Interviewer: The target is 3-hydroxyacyl-CoA dehydrogenase from Cryobacterium: MTSPGFSAPRLRDDRGEQRPDGPGTAPQAIVPALPLEAERFLRSLALSAVEIIAGARNLEQIARWVTDDVYAHLRVRVSIAARARAVTGTVAHRPMLWIEHVTLSPTATGGFDAVILVHDKRRPHVVSLRVEGATRHLRGTVLVVL

The starting minibinder is: MRRFEDMTDEEKIDFAIRMAPKALAAAAAGGYGAIPRVYRENGITPEQIEEVYDILAERQRRRQ

Backbone model:
């Protein structure tokens, strides 16, 4: 069964070369994600989070790419947003989004933090996120939509 | 810049963007329930956060 609805960001292997021979070490211990891979992941997750809160994307689509804490947090945000739409009689629709600004910072634990300004025709969003994990095994561990 | 209500719209937006890493760090360290404390400690209320969203939305409309 393929991962429903959230394709991993189109992350390339940024080495561009063959993997070394022999068994690799534990993925998270030896081959850290590079800043470009992490940024692409964070951009995709930020856009998905805004779409999810807007009701245009199912939260389950990103379940494999976030921690349980992030998932639970987003579930609350989705419920609040859906109730607000019901009160105003507004129908969910897929927003047209674009990213204006990205700040990326390495963390002490080898991951990355980002602040991403996501524009929506109706309302912009400030999204801050943390990603952790080894290359090709990234996971959003903190996600805040302001 | 000293107090939020004395900031220009640009300063308010910059402040909110600078607050985002602090909110992230608080959530990472103590869970999402720690975020309101970070706002209080930095002198910004939930109503002021909504004001920043309004400023951003108005700027977006003027660009369009």
């Amino acid at each position: 069964m393929t991962s429903p609805g959230f394709s991993a960001p189109r992350l390339r292997d940024d080495r561009g070369e063959q993997r070394p021979d022999g068994p690799g070490t534990a993925p998270q211990a030896i081959v850290p994600a590079l800043p470009l891979e992490a940024e692409r992941f964070l951009r995709s997750l930020a856009l998905s989070a805004v779409e999810i809160i807007a009701g245009a994307r199912n939260l389950e689509q990103i379940a494999r790419w976030v921690t349980d804490d992030v998932y639970a947090h987003l579930r609350v945000r989705v419920s609040i947003a859906a109730r607000a739409r019901a009160v105003t009689g507004t129908v969910a629709h897929r927003p047209m989004l674009w990213i204006e600004h990205v700040t990326l910072s390495p963390t002490a634990t080898g991951g990355f933090d980002a602040v991403i300004l996501v524009h929506d025709k109706r309302r912009p969003h400030v999204v801050s996120l943390r990603v952790e994990g080894a290359t090709r095994h990234l996971r959003g561990t903190v996600l805040v939509v302001l | 810049m000293r107090r939020f209500e004395d900031m220009t719209d640009e300063e308010k937006i910059d402040f909110a963007i600078r607050m985002a890493p602090k909110a992230l760090a608080a959530a990472a360290a103590g869970g999402y329930g720690a975020i309101p404390r970070v706002y209080r400690e930095n002198g910004i209320t939930p109503e002021q956060i909504e004001e920043v969203y309004d400023i951003l939305a108005e700027r977006q409309r003027r660009r369009q």

Designer: Every structure and binding outcome here comes from computation rather than measurement.

Interviewer: Is the mutant with L to F at position 24 of the binder predicted to bind more strongly?

Designer: No, it is predicted to bind more weakly. L24, in the first helix, rests against the target's strand residues D113, S128, L129 and V142. The mutant has no reliable modelled placement, so I can only infer that a rigid ring fits there less well.

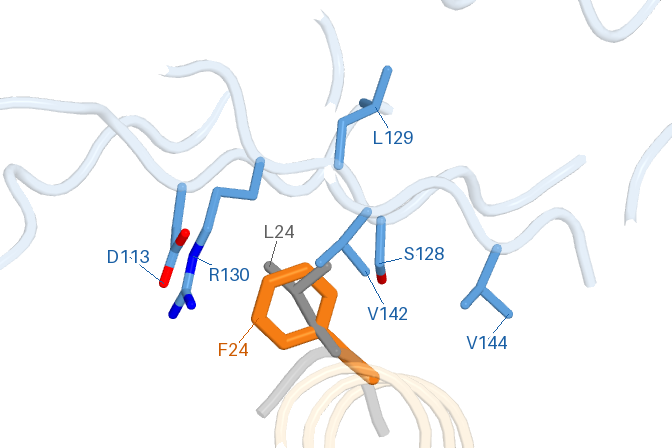
L to F at position 24, with the old side chain gray, the new one orange and target residues, including D113, S128 and V142, blue. Throughout, dashed lines are the polar contacts of just the one model drawn; the text follows the consensus of the predictions, so the two can differ.

Interviewer: Does Y to R at position 32 undermine what the working design does well?

Designer: Yes, it undermines predicted binding. Y32, in the second helix, contacts the target's D69, H73 and V142 and hydrogen bonds to its L143 backbone. Arginine might seem suited to the acidic D69, but no convincing complex emerges.

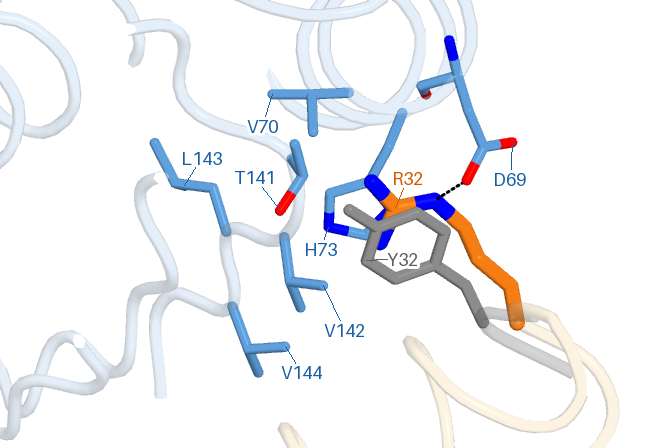
Y to R at position 32, beside target residues D69, H73 and L143.

Interviewer: What happens to affinity with Y to N at position 32 and R to H at position 63?

Designer: Predicted affinity falls, and the binding mode is uncertain. Asparagine may be too short for tyrosine's contacts, while histidine probably loses the salt bridge from R63, in the third helix, to the target's E100. Either could be responsible.

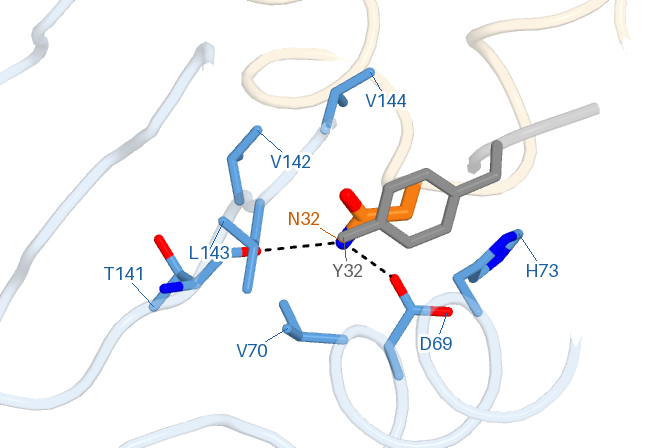
Y to N at position 32, near target residues H73, V142 and L143.

Interviewer: For tighter binding, is Y to F at position 32 with E to Y at position 50 worth synthesizing?

Designer: No, it is expected to bind worse. Phenylalanine lacks the hydroxyl that presumably bonds to the target's L143 backbone, while E50, in the third helix, only grazes the target's R123. With paired substitutions and no dependable structure, the cause stays open.

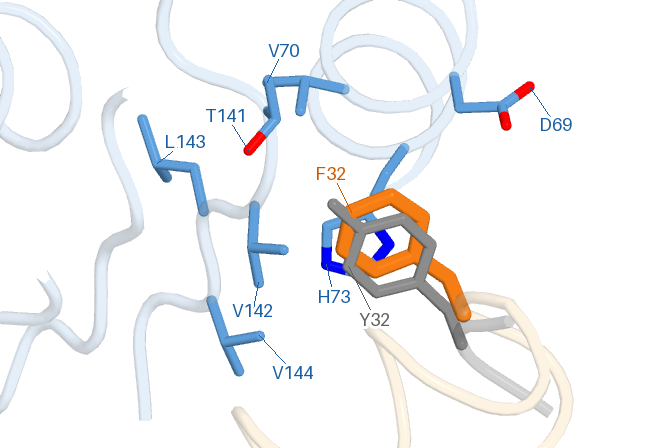
Y to F at position 32, with target residues D69, H73 and L143.

Interviewer: How does L to F at position 24 with A to R at position 57 fare against the working design?

Designer: It fares worse in the prediction, with no clear placement. A57, in the third helix, merely brushes the target's R122 and P124. Arginine there fails to rescue F24, which is already unfavorable alone.

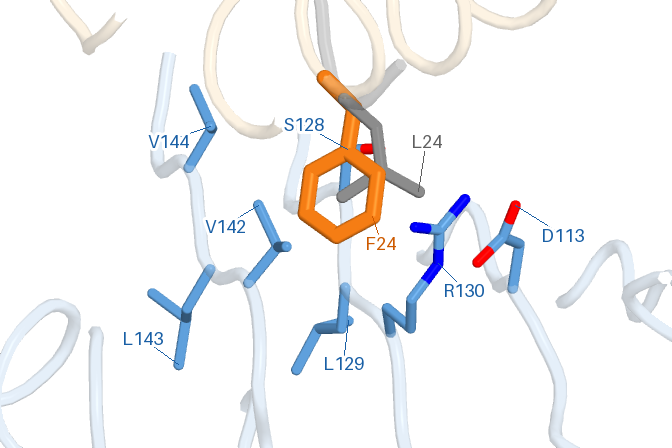
L to F at position 24, among target residues D113, L129 and V142.

Interviewer: Suppose I claim that Q to I at position 64 makes a better binder. Do you agree?

Designer: I disagree; predicted binding is about equal. Neither side chain keeps hold of the target from this terminal loop position. The binder's Q60 picks up contact with the target's H119, without evident benefit. The starting sequence remains the working design.

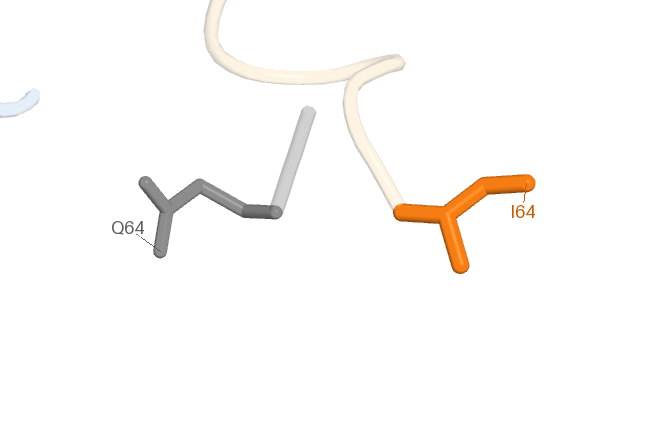
Q to I at position 64, with the old binder overlaid on the new pose and no target residue close enough to draw.

Interviewer: Is A to V at position 27 with Q to D at position 48 predicted to bind more strongly?

Designer: Yes, modelled binding is stronger, and this becomes the working design. A27, in the first helix, hardly reaches the target's V142 and V144, whereas valine nestles against both, although the binder's Y32 loses its V142 contact. Position 48, in the third helix, makes no lasting contact either way. Added hydrophobic packing is the likely explanation, but neither substitution is tested alone.

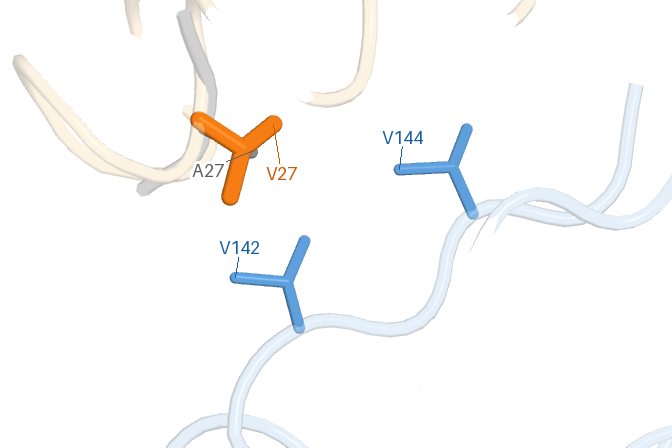
A to V at position 27, beside target residues V142 and V144.

Interviewer: Does L to P at position 24 undermine the working design?

Designer: Yes, predicted binding suffers badly. L24 here contacts the target's D113, S128, L129, R130 and V142. The mutant cannot be placed reliably, but proline probably sacrifices that packing and distorts the helix.

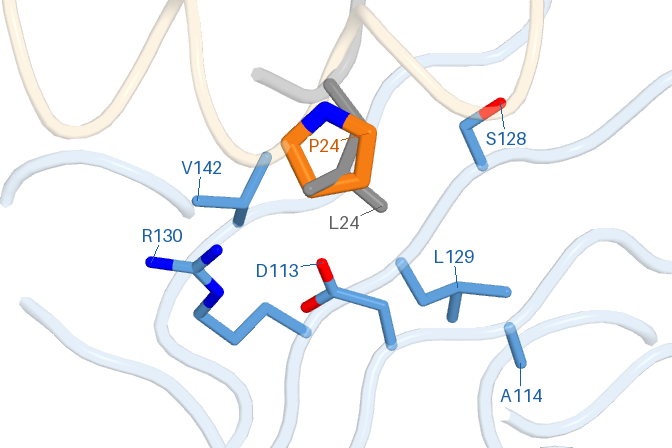
L to P at position 24, among target residues D113, S128 and R130.

Interviewer: What happens to affinity with A to H at position 20 and Y to M at position 32?

Designer: Computed affinity falls sharply, leaving no trustworthy pose. A20, in the first helix, lies against the target's V115 and makes a backbone hydrogen bond with its S128. Histidine may crowd that close approach, and methionine lacks Y32's ring and hydroxyl.

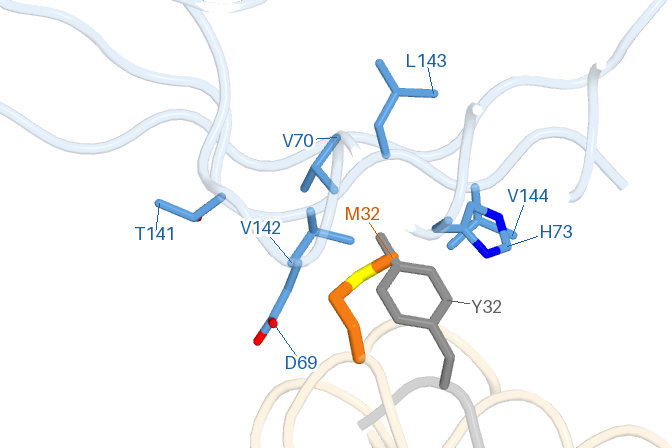
Y to M at position 32, near target residues D69, H73 and L143.

Interviewer: Is A to V at position 16 with L to F at position 24 worth synthesizing?

Designer: No, it is predicted to bind far worse, with its placement unresolved. A16, in the first helix, only skims the target's L146. F24 is the natural suspect given its earlier showing, though valine may contribute.

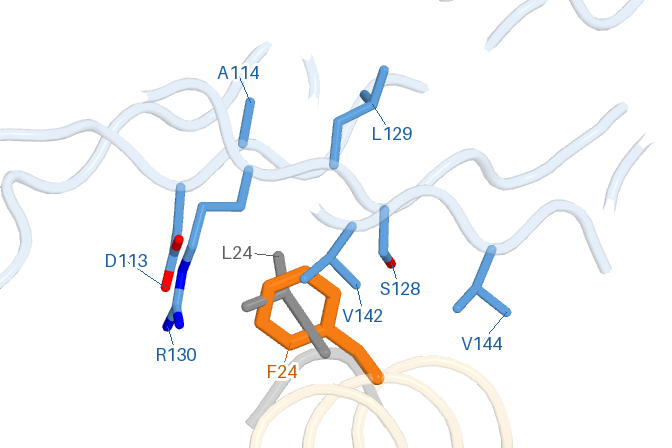
L to F at position 24, with target residues S128, R130 and V142.

Interviewer: How does A to L at position 20 with Y to M at position 32 fare?

Designer: Far worse, by prediction, and without a credible complex. Like histidine, leucine may be too bulky beside the target's V115. Both mutants also carry M32, however, so position 20 cannot be singled out.

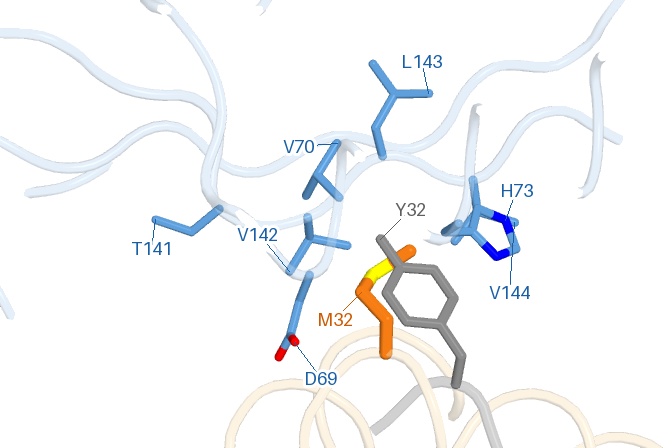
Y to M at position 32, beside target residues H73, V142 and L143.

Interviewer: My claim is that Y to G at position 39 with R to M at position 61 binds better. Agree or disagree?

Designer: Disagree; it is predicted to bind worse. Y39, in the second helix, scarcely meets the target's L146, and R61, in the third, has no consistent target partner. The contacts explain little and the mutant's pose is uncertain, though glycine may destabilize its helix.

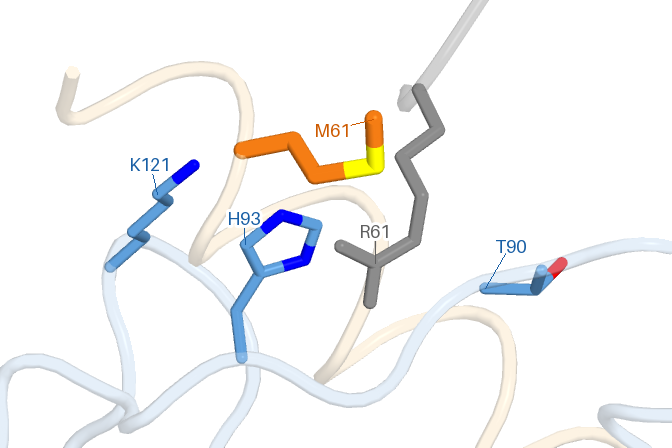
R to M at position 61, overlaid on the earlier design's pose, with target residues T90, H93 and K121.

Interviewer: Is I to F at position 17 with G to N at position 30 predicted to bind more strongly?

Designer: Yes, predicted binding is far stronger, and both first-helix substitutions join the working design. I17 has no stable target contact, but phenylalanine reaches the target's V115, L117 and V126, a hydrophobic strand surface suited to an aromatic ring. The binder's Y53 also gains packing against V126, and its R63 a salt bridge to the target's E100. Position 30 stays unengaged, although replacing glycine could steady the helix, so the credit may be shared.

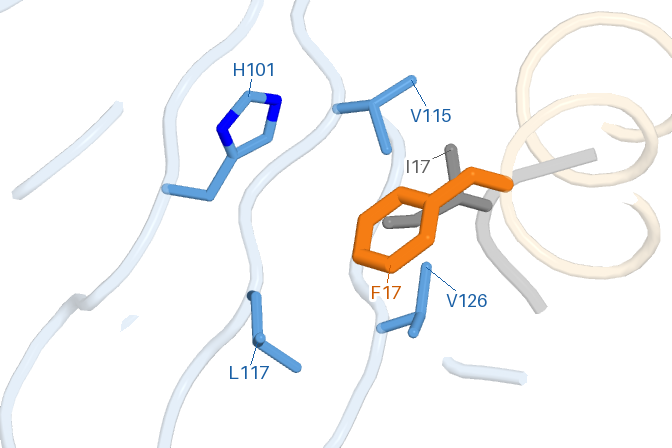
I to F at position 17, with target residues V115, L117 and V126.

Interviewer: Does L to S at position 24 with Y to L at position 32 undermine the working design?

Designer: Yes, severely, according to the prediction, and no clear binding mode remains. Small, polar serine probably cannot replace leucine against the target's L129 and V142, while L32 has no hydroxyl to offer the target's L143 backbone.

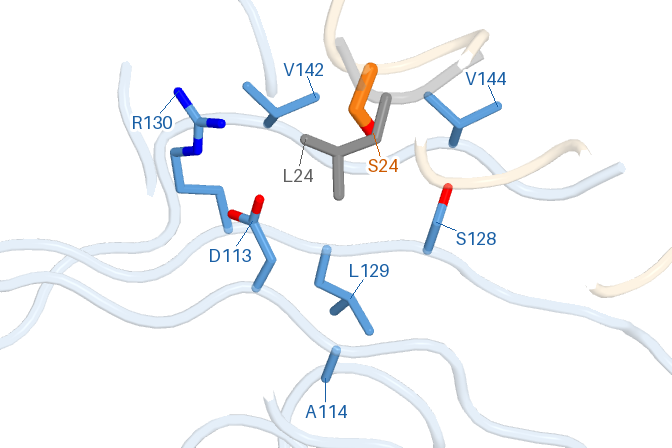
L to S at position 24, overlaid on the earlier design's pose, with target residues D113, L129 and V142.

Interviewer: What happens to affinity with E to Q at position 50 and L to M at position 56?

Designer: Predicted affinity holds about steady, so neither is kept. In the working design, E50 forms a salt bridge with the target's R123, which glutamine only grazes. Further along the third helix, methionine retains leucine's contact with the target's P124 and adds its L117. The changes may cancel, or both may matter little.

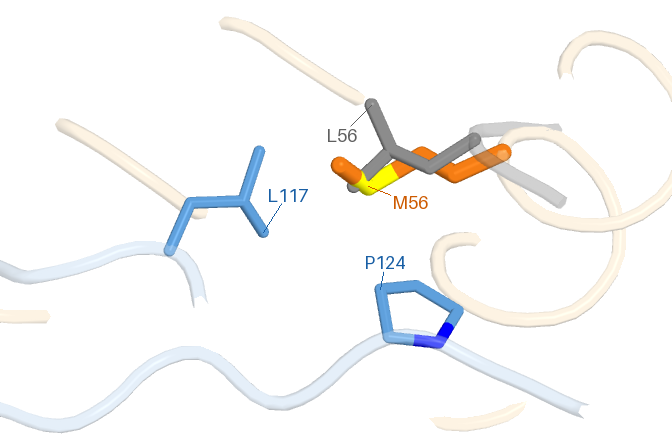
L to M at position 56, beside target residues L117 and P124.

Interviewer: Is E to Y at position 50 worth synthesizing on its own?

Designer: Likely yes; it is predicted to bind better, and it is carried forward. Tyrosine trades the salt bridge for packing against the target's R123, plausibly because a ring offers arginine a broad surface. This suggests that F32 explains the earlier paired loss, although the surrounding binder now differs.

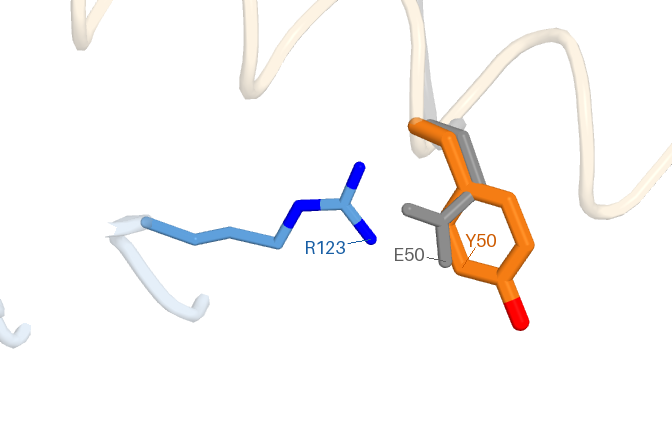
E to Y at position 50, beside target residue R123.

Interviewer: Which design is best overall?

Designer: This working design, which has a confidently modelled interface and is predicted to bind far better than the start. It carries F17, V27, N30, D48 and Y50: MRRFEDMTDEEKIDFAFRMAPKALAAVAANGYGAIPRVYRENGITPEDIYEVYDILAERQRRRQ

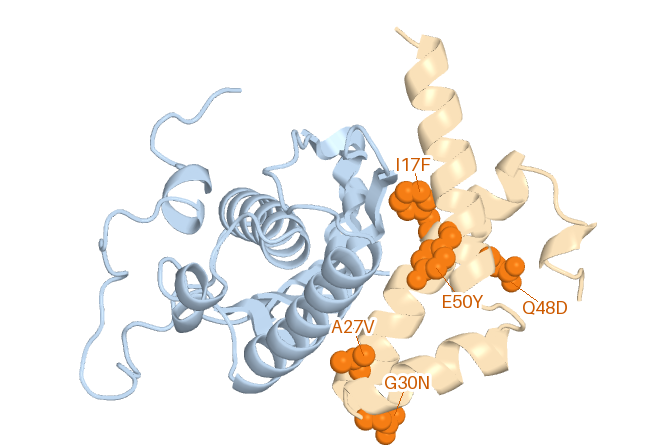
The whole final complex, with the target pale blue, the binder pale orange and side chains that differ from the start as orange spheres.

Interviewer: What does this target want from a binder?

Designer: The predictions favor hydrophobic coverage of its strands. On the binder's first helix, that means aromatic F17 against the target's V115, L117 and V126, compact A20 and P21 against its V115, L24 by its L129 and V142, and branched V27 against its V142 and V144. The second helix supplies Y32, which meets the target's H73 and hydrogen bonds to its L143 backbone.

On the third helix, the predictions favor aromatic Y50 against the target's R123. The binder's Y53, never varied, hydrogen bonds to the target backbone at V126 and L146. Supporting it are nonpolar I49 and L56, polar Q60 against the target's W98 and H119, and positive R63 opposite its E100.

The predictions argue against phenylalanine or proline at binder position 24, and every mutant replacing L24 or Y32 does worse. Bulk at position 20 and glycine at position 39 also look risky, though that evidence comes only from paired substitutions.